# Changes to a minibinder against HypA

The target is the archaeal hydrogenase maturation factor HypA.

Target sequence: MHEFSVMSQIVEAVLQEAKKHNVKSVDEVHLEIGELTFLGHEQMKFAYQVLTEKNMLKNSKVIISEKKAKIKCKKCSYNGKIEYEHDPSFHFSLPRFTCPKCSAPVEIVEGKECIIRRIVAEED

Starting binder: QPFKISVSSSRRIIRRNGRIVIEDVELHISLQFMLYQLVEKVLKNKGNKKGKKKIIYKVYEYFKALLQ

The two are predicted to dock like this:
Amino acid sequence: MHEFSVMSQIVEAVLQEAKKHNVKSVDEVHLEIGELTFLGHEQMKFAYQVLTEKNMLKNSKVIISEKKAKIKCKKCSYNGKIEYEHDPSFHFSLPRFTCPKCSAPVEIVEGKECIIRRIVAEED
Amino acid sequence: QPFKISVSSSRRIIRRNGRIVIEDVELHISLQFMLYQLVEKVLKNKGNKKGKKKIIYKVYEYFKALLQ
């Protein structure tokens, strides 16, 4: 899946920040993963372990939390969480990108991003 | 091939007792990445080809609406 590609870019960003700030070692990396990225959290943790094995992030801990999606109606004043349409024949829930009050299209305000919330490190 | 994640940052840096905390490095994932994730999930699902095409069409319509 795309977890390894995304985590590779995250790890590179962490390494560059660490080098920029004369970091001796990294203890923790805190990630906030947007709901609408559809990235699996356990797969992301596994990718982190694999991708940090041979660099200065070895033995560091990744902590992952979810950023809930927030939508805003383009037509009315509705804003809120994203709703899902469940299809039992597909074992798949499709996010609904229409307003639950008026069926107009929505704008995604939050939930399509990833954030490195914290890098906790030891300074030289 | 996966889409690039652009790094755009607004960050806070805290230094204390030989420790450094770097906060809020934002990684922007494109709407195209979301589209690919949804399409891939549908394609991997156990369902007939016609049903999958219907759902993929709905995903594309949502994507077009999101872009305006």
């Amino acid at each position: 899946m795309h977890e390894f590609s995304v985590m590779s870019q995250i790890v590179e960003a962490v390494l560059q920040e660490a080098k920029k700030h004369n970091v001796k070692s990294v203890d923790e990396v805190h990630l906030e993963i947007g709901e609408l990225t559809f990235l699996g959290h356990e797969q992301m943790k596994f990718a982190y372990q694999v991708l940090t094995e041979k660099n200065m992030l070895k033995n560091s801990k990744v902590i992952i939390s979810e950023k809930k999606a927030k939508i805003k109606c383009k037509k009315c004043s509705y804003n809120g969480k994203i709703e899902y349409e469940h299809d039992p024949s597909f074992h798949f829930s499709l996010p609904r990108f229409t307003c639950p009050k008026c069926s107009a299209p929505v704008e995604i305000v939050e939930g399509k991003e990833c954030i490195i919330r914290r890098i906790v490190a030891e300074e030289d | 091939q996966p889409f690039k994640i652009s790094v755009s940052s607004s960050r806070r840096i805290i230094r204390r007792n030989g420790r450094i905390v770097i906060e809020d490095v934002e990684l922007h994932i494109s709407l195209q990445f979301m589209l690919y994730q949804l399409v891939e999930k549908v394609l991997k699902n156990k369902g007939n080809k016609k049903g999958k095409k219907k759902i993929i069409y709905k995903v594309y319509e949502y994507f077009k609406a999101l872009l305006q």

Every structure and binding effect described here is predicted by computation, not measured.

## 1. I20V+V21I+I29L

On binder strand 2, I20 touches target H21 and pairs backbones with A121, while V21 meets target R118. Loop residue I29 rests on target T37.

The mutant is superior by the score and becomes the running best, carrying all three changes forward. V20 keeps the pairing and now touches target E123; I21 and L29 keep their partners. These similar hydrophobic side chains may refine the fit, but none can be credited alone.

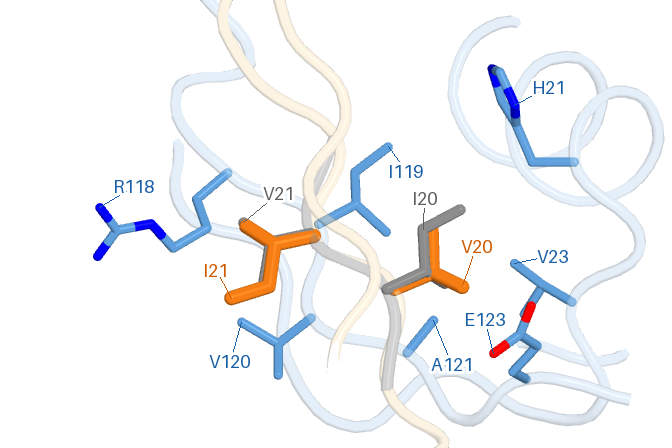
I20V and V21I beside target R118, A121 and E123, with old side chains gray, new ones orange and target residues blue. Throughout, dashed lines are the polar contacts of just the one model drawn; the text goes by what most predictions agree on, which may be fewer bonds.

## 2. I5L+M34W+G47A

Binder loop residue I5 contacts target V6 and Q9, and loop residue G47 grazes target F90. M34, on helix 1, sits against target L36, F38, F97 and I108.

Predicted affinity is about unchanged, so the running best stays. L5 loses target V6, and W34 lies against target L36, T37 and K112. Position 34 apparently accepts a larger nonpolar group.

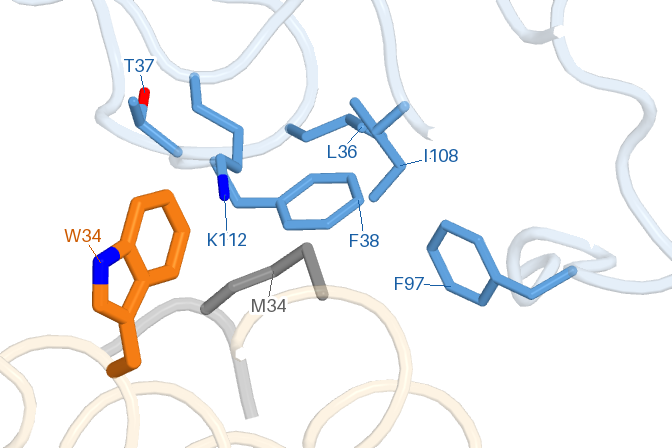
M34W among target L36, T37, F97 and K112.

## 3. S10F+K41R+L66I

Binder loop residue S10 hydrogen-bonds to target E17. In the helices, K41 leans on target F38, and L66 on target F97 and I108.

The calculation strongly disfavors this mutant. No reliable bound arrangement emerges, so contacts cannot show which change is responsible.

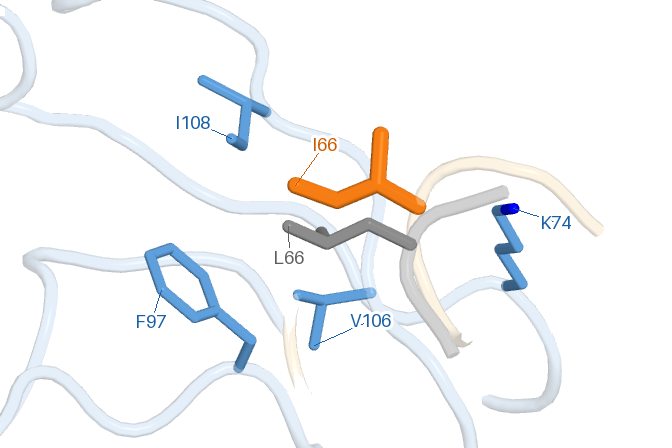
L66I, overlaid on the earlier design's pose, near target F97 and I108.

## 4. I13Y+I21K

I13, on binder strand 1, touches target H21, and I21 lies along target R118.

By the score, the mutant is far inferior. Y13 still meets H21, but K21 hardly reaches R118. Lysine may be repelled by that arginine, though the bulkier tyrosine could also contribute.

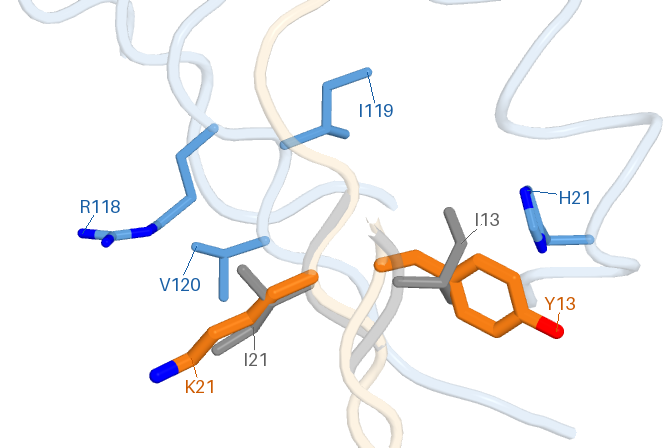
I13Y and I21K with target H21 and R118.

## 5. G18N+V59F

Binder G18, in the loop between the strands, makes a backbone hydrogen bond with target E123. V59, on helix 2, skims target L94.

The pair is expected to reduce affinity. N18 keeps the bond, while F59 only brushes target P95 and F97, and neighboring binder K58 loses target L94. The turn may prefer glycine's flexibility, or the ring may disturb helix packing.

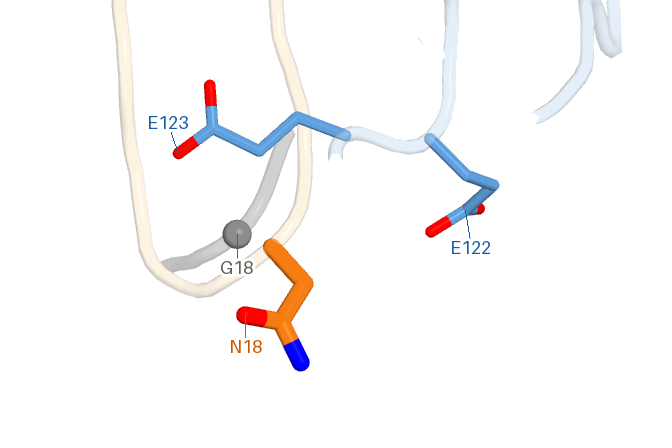
G18N beside target E122 and E123.

## 6. E23D+L29Y

E23, on binder strand 2, forms a salt bridge with target R118, and L29 touches target T37.

A large loss of affinity is predicted. D23 retains the bridge, and Y29 adds packing and a hydrogen bond to the backbone of target K112, while binder L31 loses K112. Tyrosine may crowd the loop, but the contacts do not explain so large a drop.

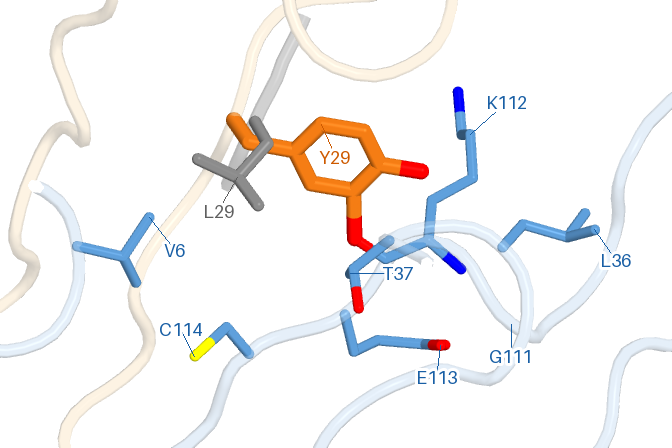
L29Y near target T37, K112 and C114.

## 7. M34R

Binder M34 occupies the hydrophobic patch formed by target L36, F38, F97 and I108.

This single change is heavily disfavored by the calculation, and the binder cannot be placed with confidence. Burying a charge among nonpolar side chains is the likely cost.

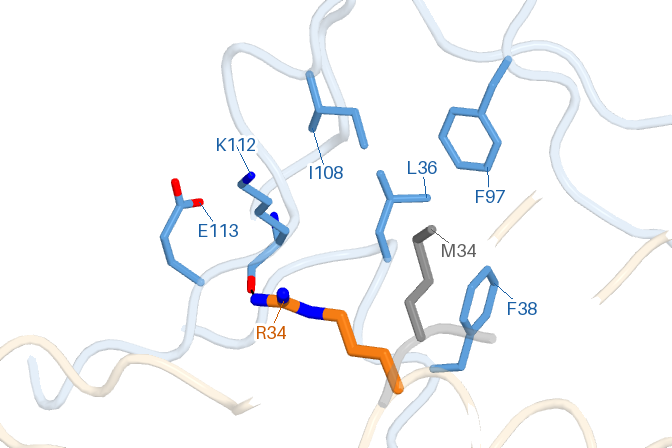
M34R with target L36, F38, F97 and I108.

## 8. I5W+S10H+N45A

Binder I5 contacts target V6 and Q9, and S10 bonds to target E17. N45, on helix 1, lies just within reach of target F90 and F92.

The mutant is inferior by the score. W5 keeps both partners, H10 has no stable contact, and A45 stays peripheral. Binder F3 also loses target H2 and Q9, suggesting a less well seated N-terminal loop.

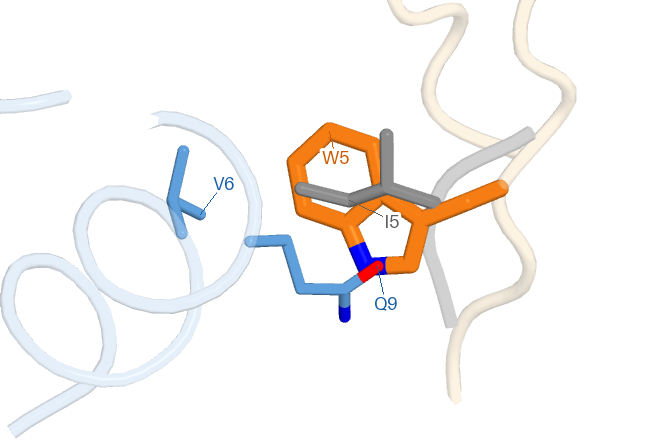
I5W against target V6 and Q9.

## 9. S10Y+R15T+F33N

Binder S10 bonds to target E17. R15, on strand 1, hydrogen-bonds to target H21 and bridges to E123. F33, on helix 1, nestles among target H2, V6, T37 and L39.

These changes are expected to reduce affinity sharply, and no dependable complex is modelled. Losing the aromatic packing or the salt bridge could each account for it.

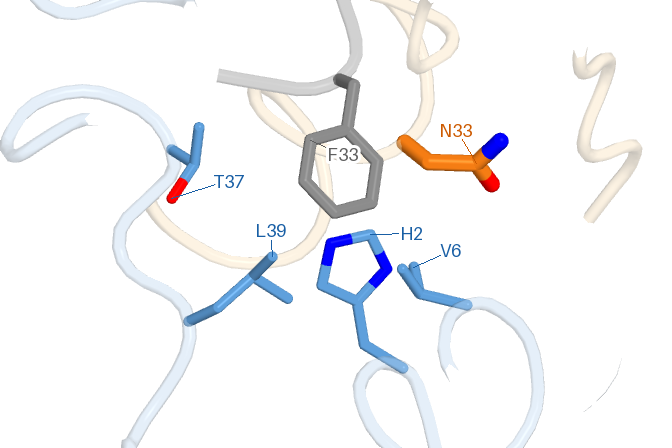
F33N with target H2, V6, T37 and L39.

## 10. K41I

K41, on binder helix 1, lies against the ring of target F38.

The calculation favors the change, and K41I joins the running best. I41 contacts both target F38 and F92. A branched hydrocarbon probably suits this aromatic surface better than a charged lysine does.

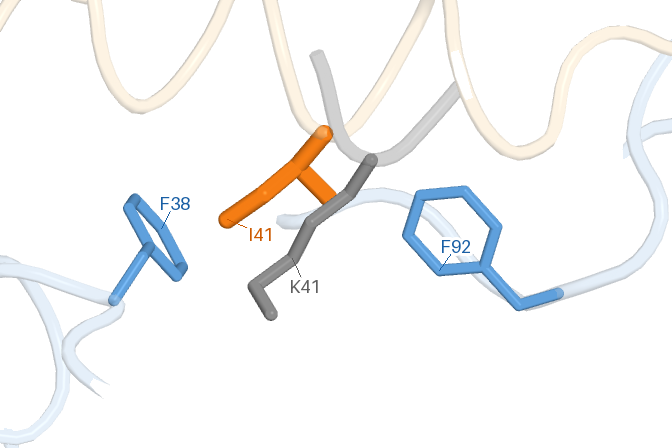
K41I beside target F38 and F92.

## 11. D24Y+L29E+L38A

D24, on binder strand 2, pairs backbones with target I116 and R117 and forms a salt bridge to the latter. L29 touches target T37 and C114; L38, on helix 1, touches target F38 and F97.

The mutant is far inferior by the score, with no trustworthy docked structure. Plausible costs include the lost bridge, a charge at a packing site and a cavity beside the aromatic rings.

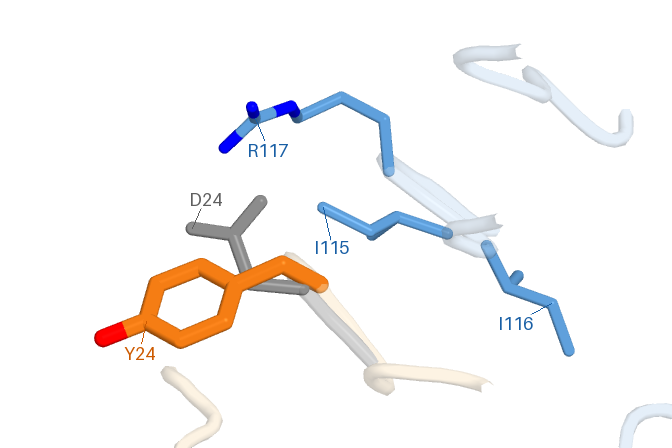
D24Y with target I115, I116 and R117.

## 12. M34R

In the running best, which now includes I41, binder M34 contacts target T37 and K112.

Arginine is again expected to reduce affinity greatly. R34 hydrogen-bonds to the backbone of K112, while binder Q37 loses its hold on target F38. The new bond seems insufficient to pay for a charge near the hydrophobic patch.

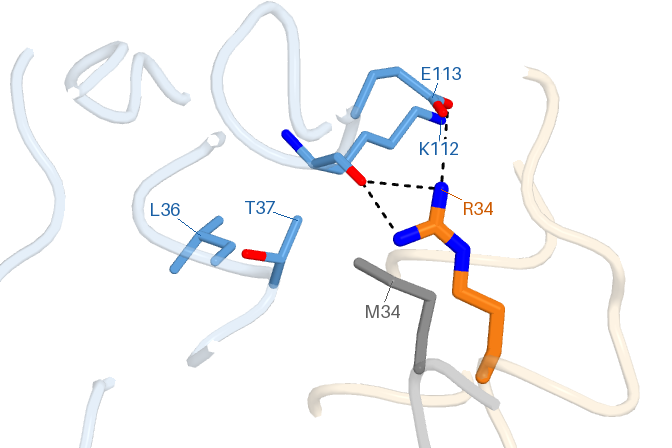
M34R near target L36, T37 and K112.

## 13. S10H

Binder loop residue S10 has no persistent target contact in the running best.

The change is disfavored by the calculation. H10 finds no steady partner either, so local contacts offer no explanation; an effect on loop shape is possible.

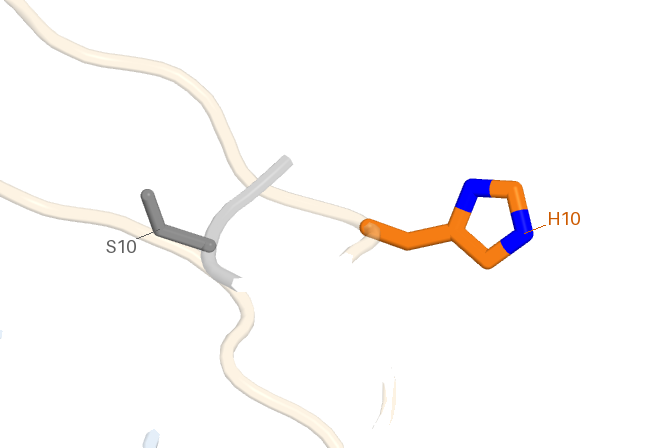
S10H, with the old binder overlaid on the new pose and no target residue close enough to draw.

## 14. K46V+K54Y

K46, on binder helix 1, touches target F90. K54, on helix 2, forms a salt bridge with target D87.

This mutant is superior by the score, and both changes enter the running best. V46 and Y54 each contact target F92, while binder V42 and N45 gain target L94. Nonpolar packing around this target segment may outweigh the lost bridge, though neither change is isolated.

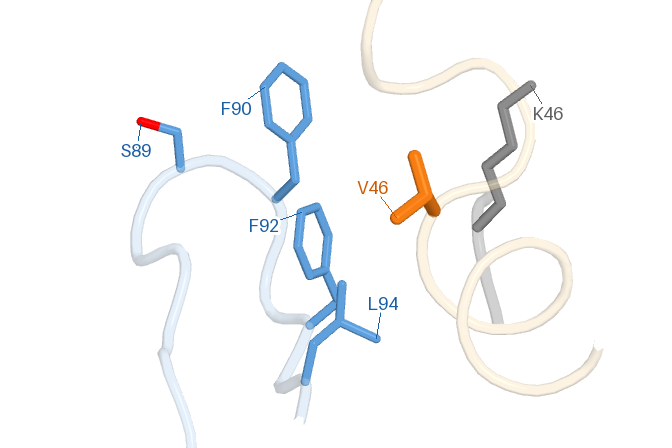
K46V near target F90, F92 and L94.

## 15. L27I+M34R+Y62Q

L27, on binder strand 2, sits against target I10, C114 and I116. M34 touches target L36, T37 and K112. Y62, on helix 2, covers target P95 and F97 and hydrogen-bonds to the P95 backbone.

The calculation strongly disfavors the combination. I27 keeps its contacts, R34 brings positive charge close to K112, and Q62 nearly disengages. Given its earlier results, M34R is the leading suspect.

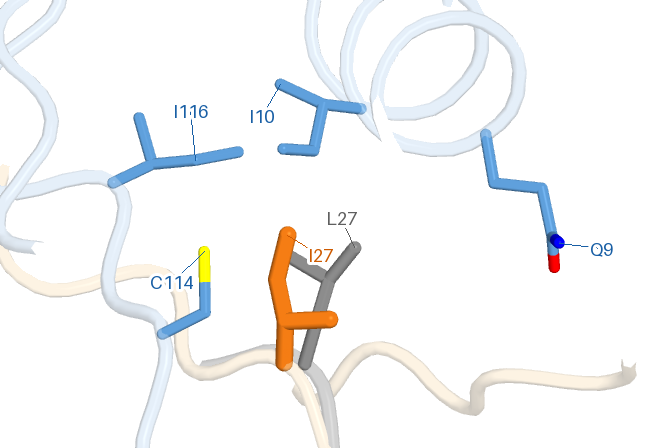
L27I among target I10, C114 and I116.

## 16. L27I

Besides packing against target I10, C114 and I116, binder L27 pairs backbones with C114.

The mutant is about level by the score and is not kept. I27 preserves these interactions, which suggests that the loss in mutant 15 comes from its other changes.

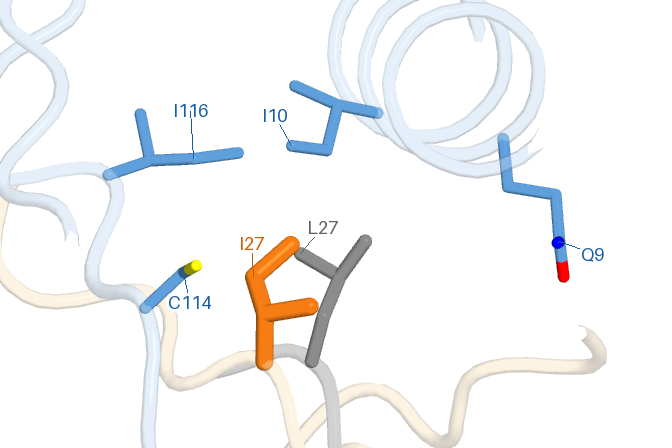
L27I with target Q9, I10, C114 and I116.

## 17. M34R+Y62Q

Binder M34 rests on target L36, T37 and K112, and Y62 on target P95 and F97.

Predicted affinity falls steeply. R34 bonds to the backbone of K112 but sits near its like charge, and Q62 gives up the ring's packing. Because M34R is so costly alone, the share due to Y62Q remains unknown.

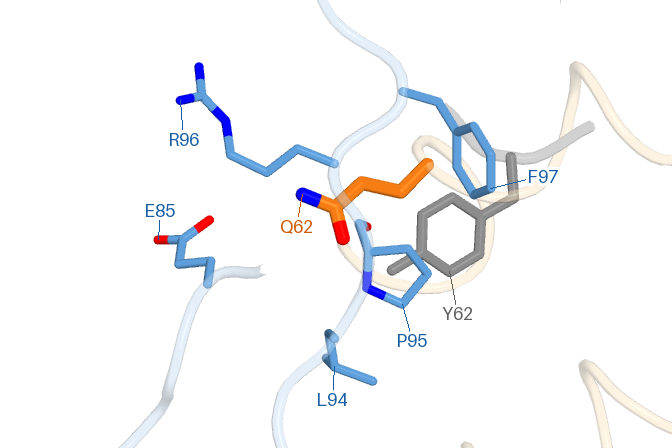
Y62Q near target E85, P95 and F97.

## 18. E23Q+K58R

Binder E23 forms a salt bridge with target R118. K58, on helix 2, bridges to target E85 and touches L94.

The pair is inferior by the score. Neutral Q23 loses its bridge, while R58 keeps E85 but approaches the positive target R96. Either electrostatic change could be responsible.

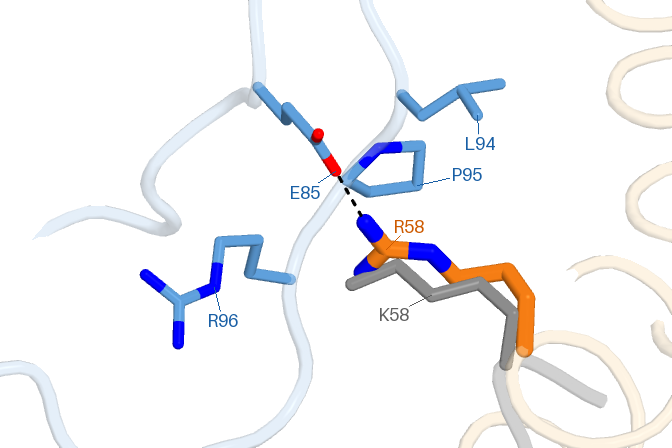
K58R with target E85, L94 and R96.

## The resulting design

The overall best is mutant 14, which carries I20V+V21I+I29L+K41I+K46V+K54Y. It is far superior to the start by the score, and its interface is predicted with confidence.

Final binder: QPFKISVSSSRRIIRRNGRVIIEDVELHLSLQFMLYQLVEIVLKNVGNKKGKKYIIYKVYEYFKALLQ

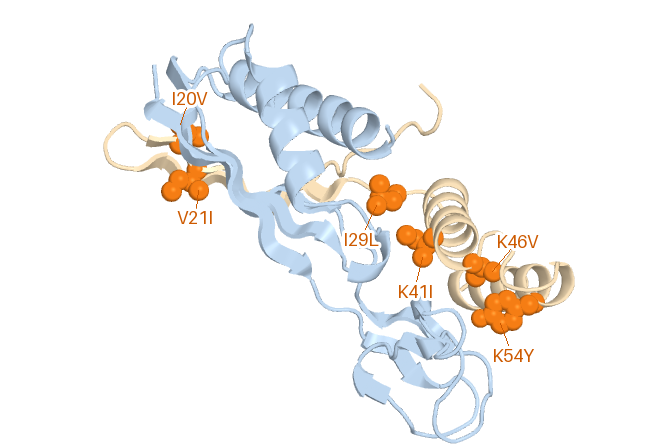
The whole final complex, with the target pale blue, the binder pale orange and side chains that differ from the start as orange spheres.

## What HypA wants from a binder

The predictions favor a binder strand, positions 20 to 27, that pairs with the target backbone from C114 to A121. The best design has aliphatic side chains at binder 20, 21, 22, 25, 27 and 29, with leucine and isoleucine comparable at 27. Acidic residues at 23 and 24 face target R118 and R117.

On the helices, they favor hydrophobic coverage of target L36, F38, F92 and F97. That means an uncharged, nonpolar residue at binder 34, isoleucine at 41, and valine at 46 together with tyrosine at 54. Binder F33, L38 and Y62 also supply packing and seem worth keeping, though none is changed alone.

The clearest things to avoid are arginine at binder 34 and, less severely, histidine at 10. Lysine at 21, aspartate or glutamine at 23, and tyrosine or glutamate at 29 are suspect, but appear only in disfavored combinations.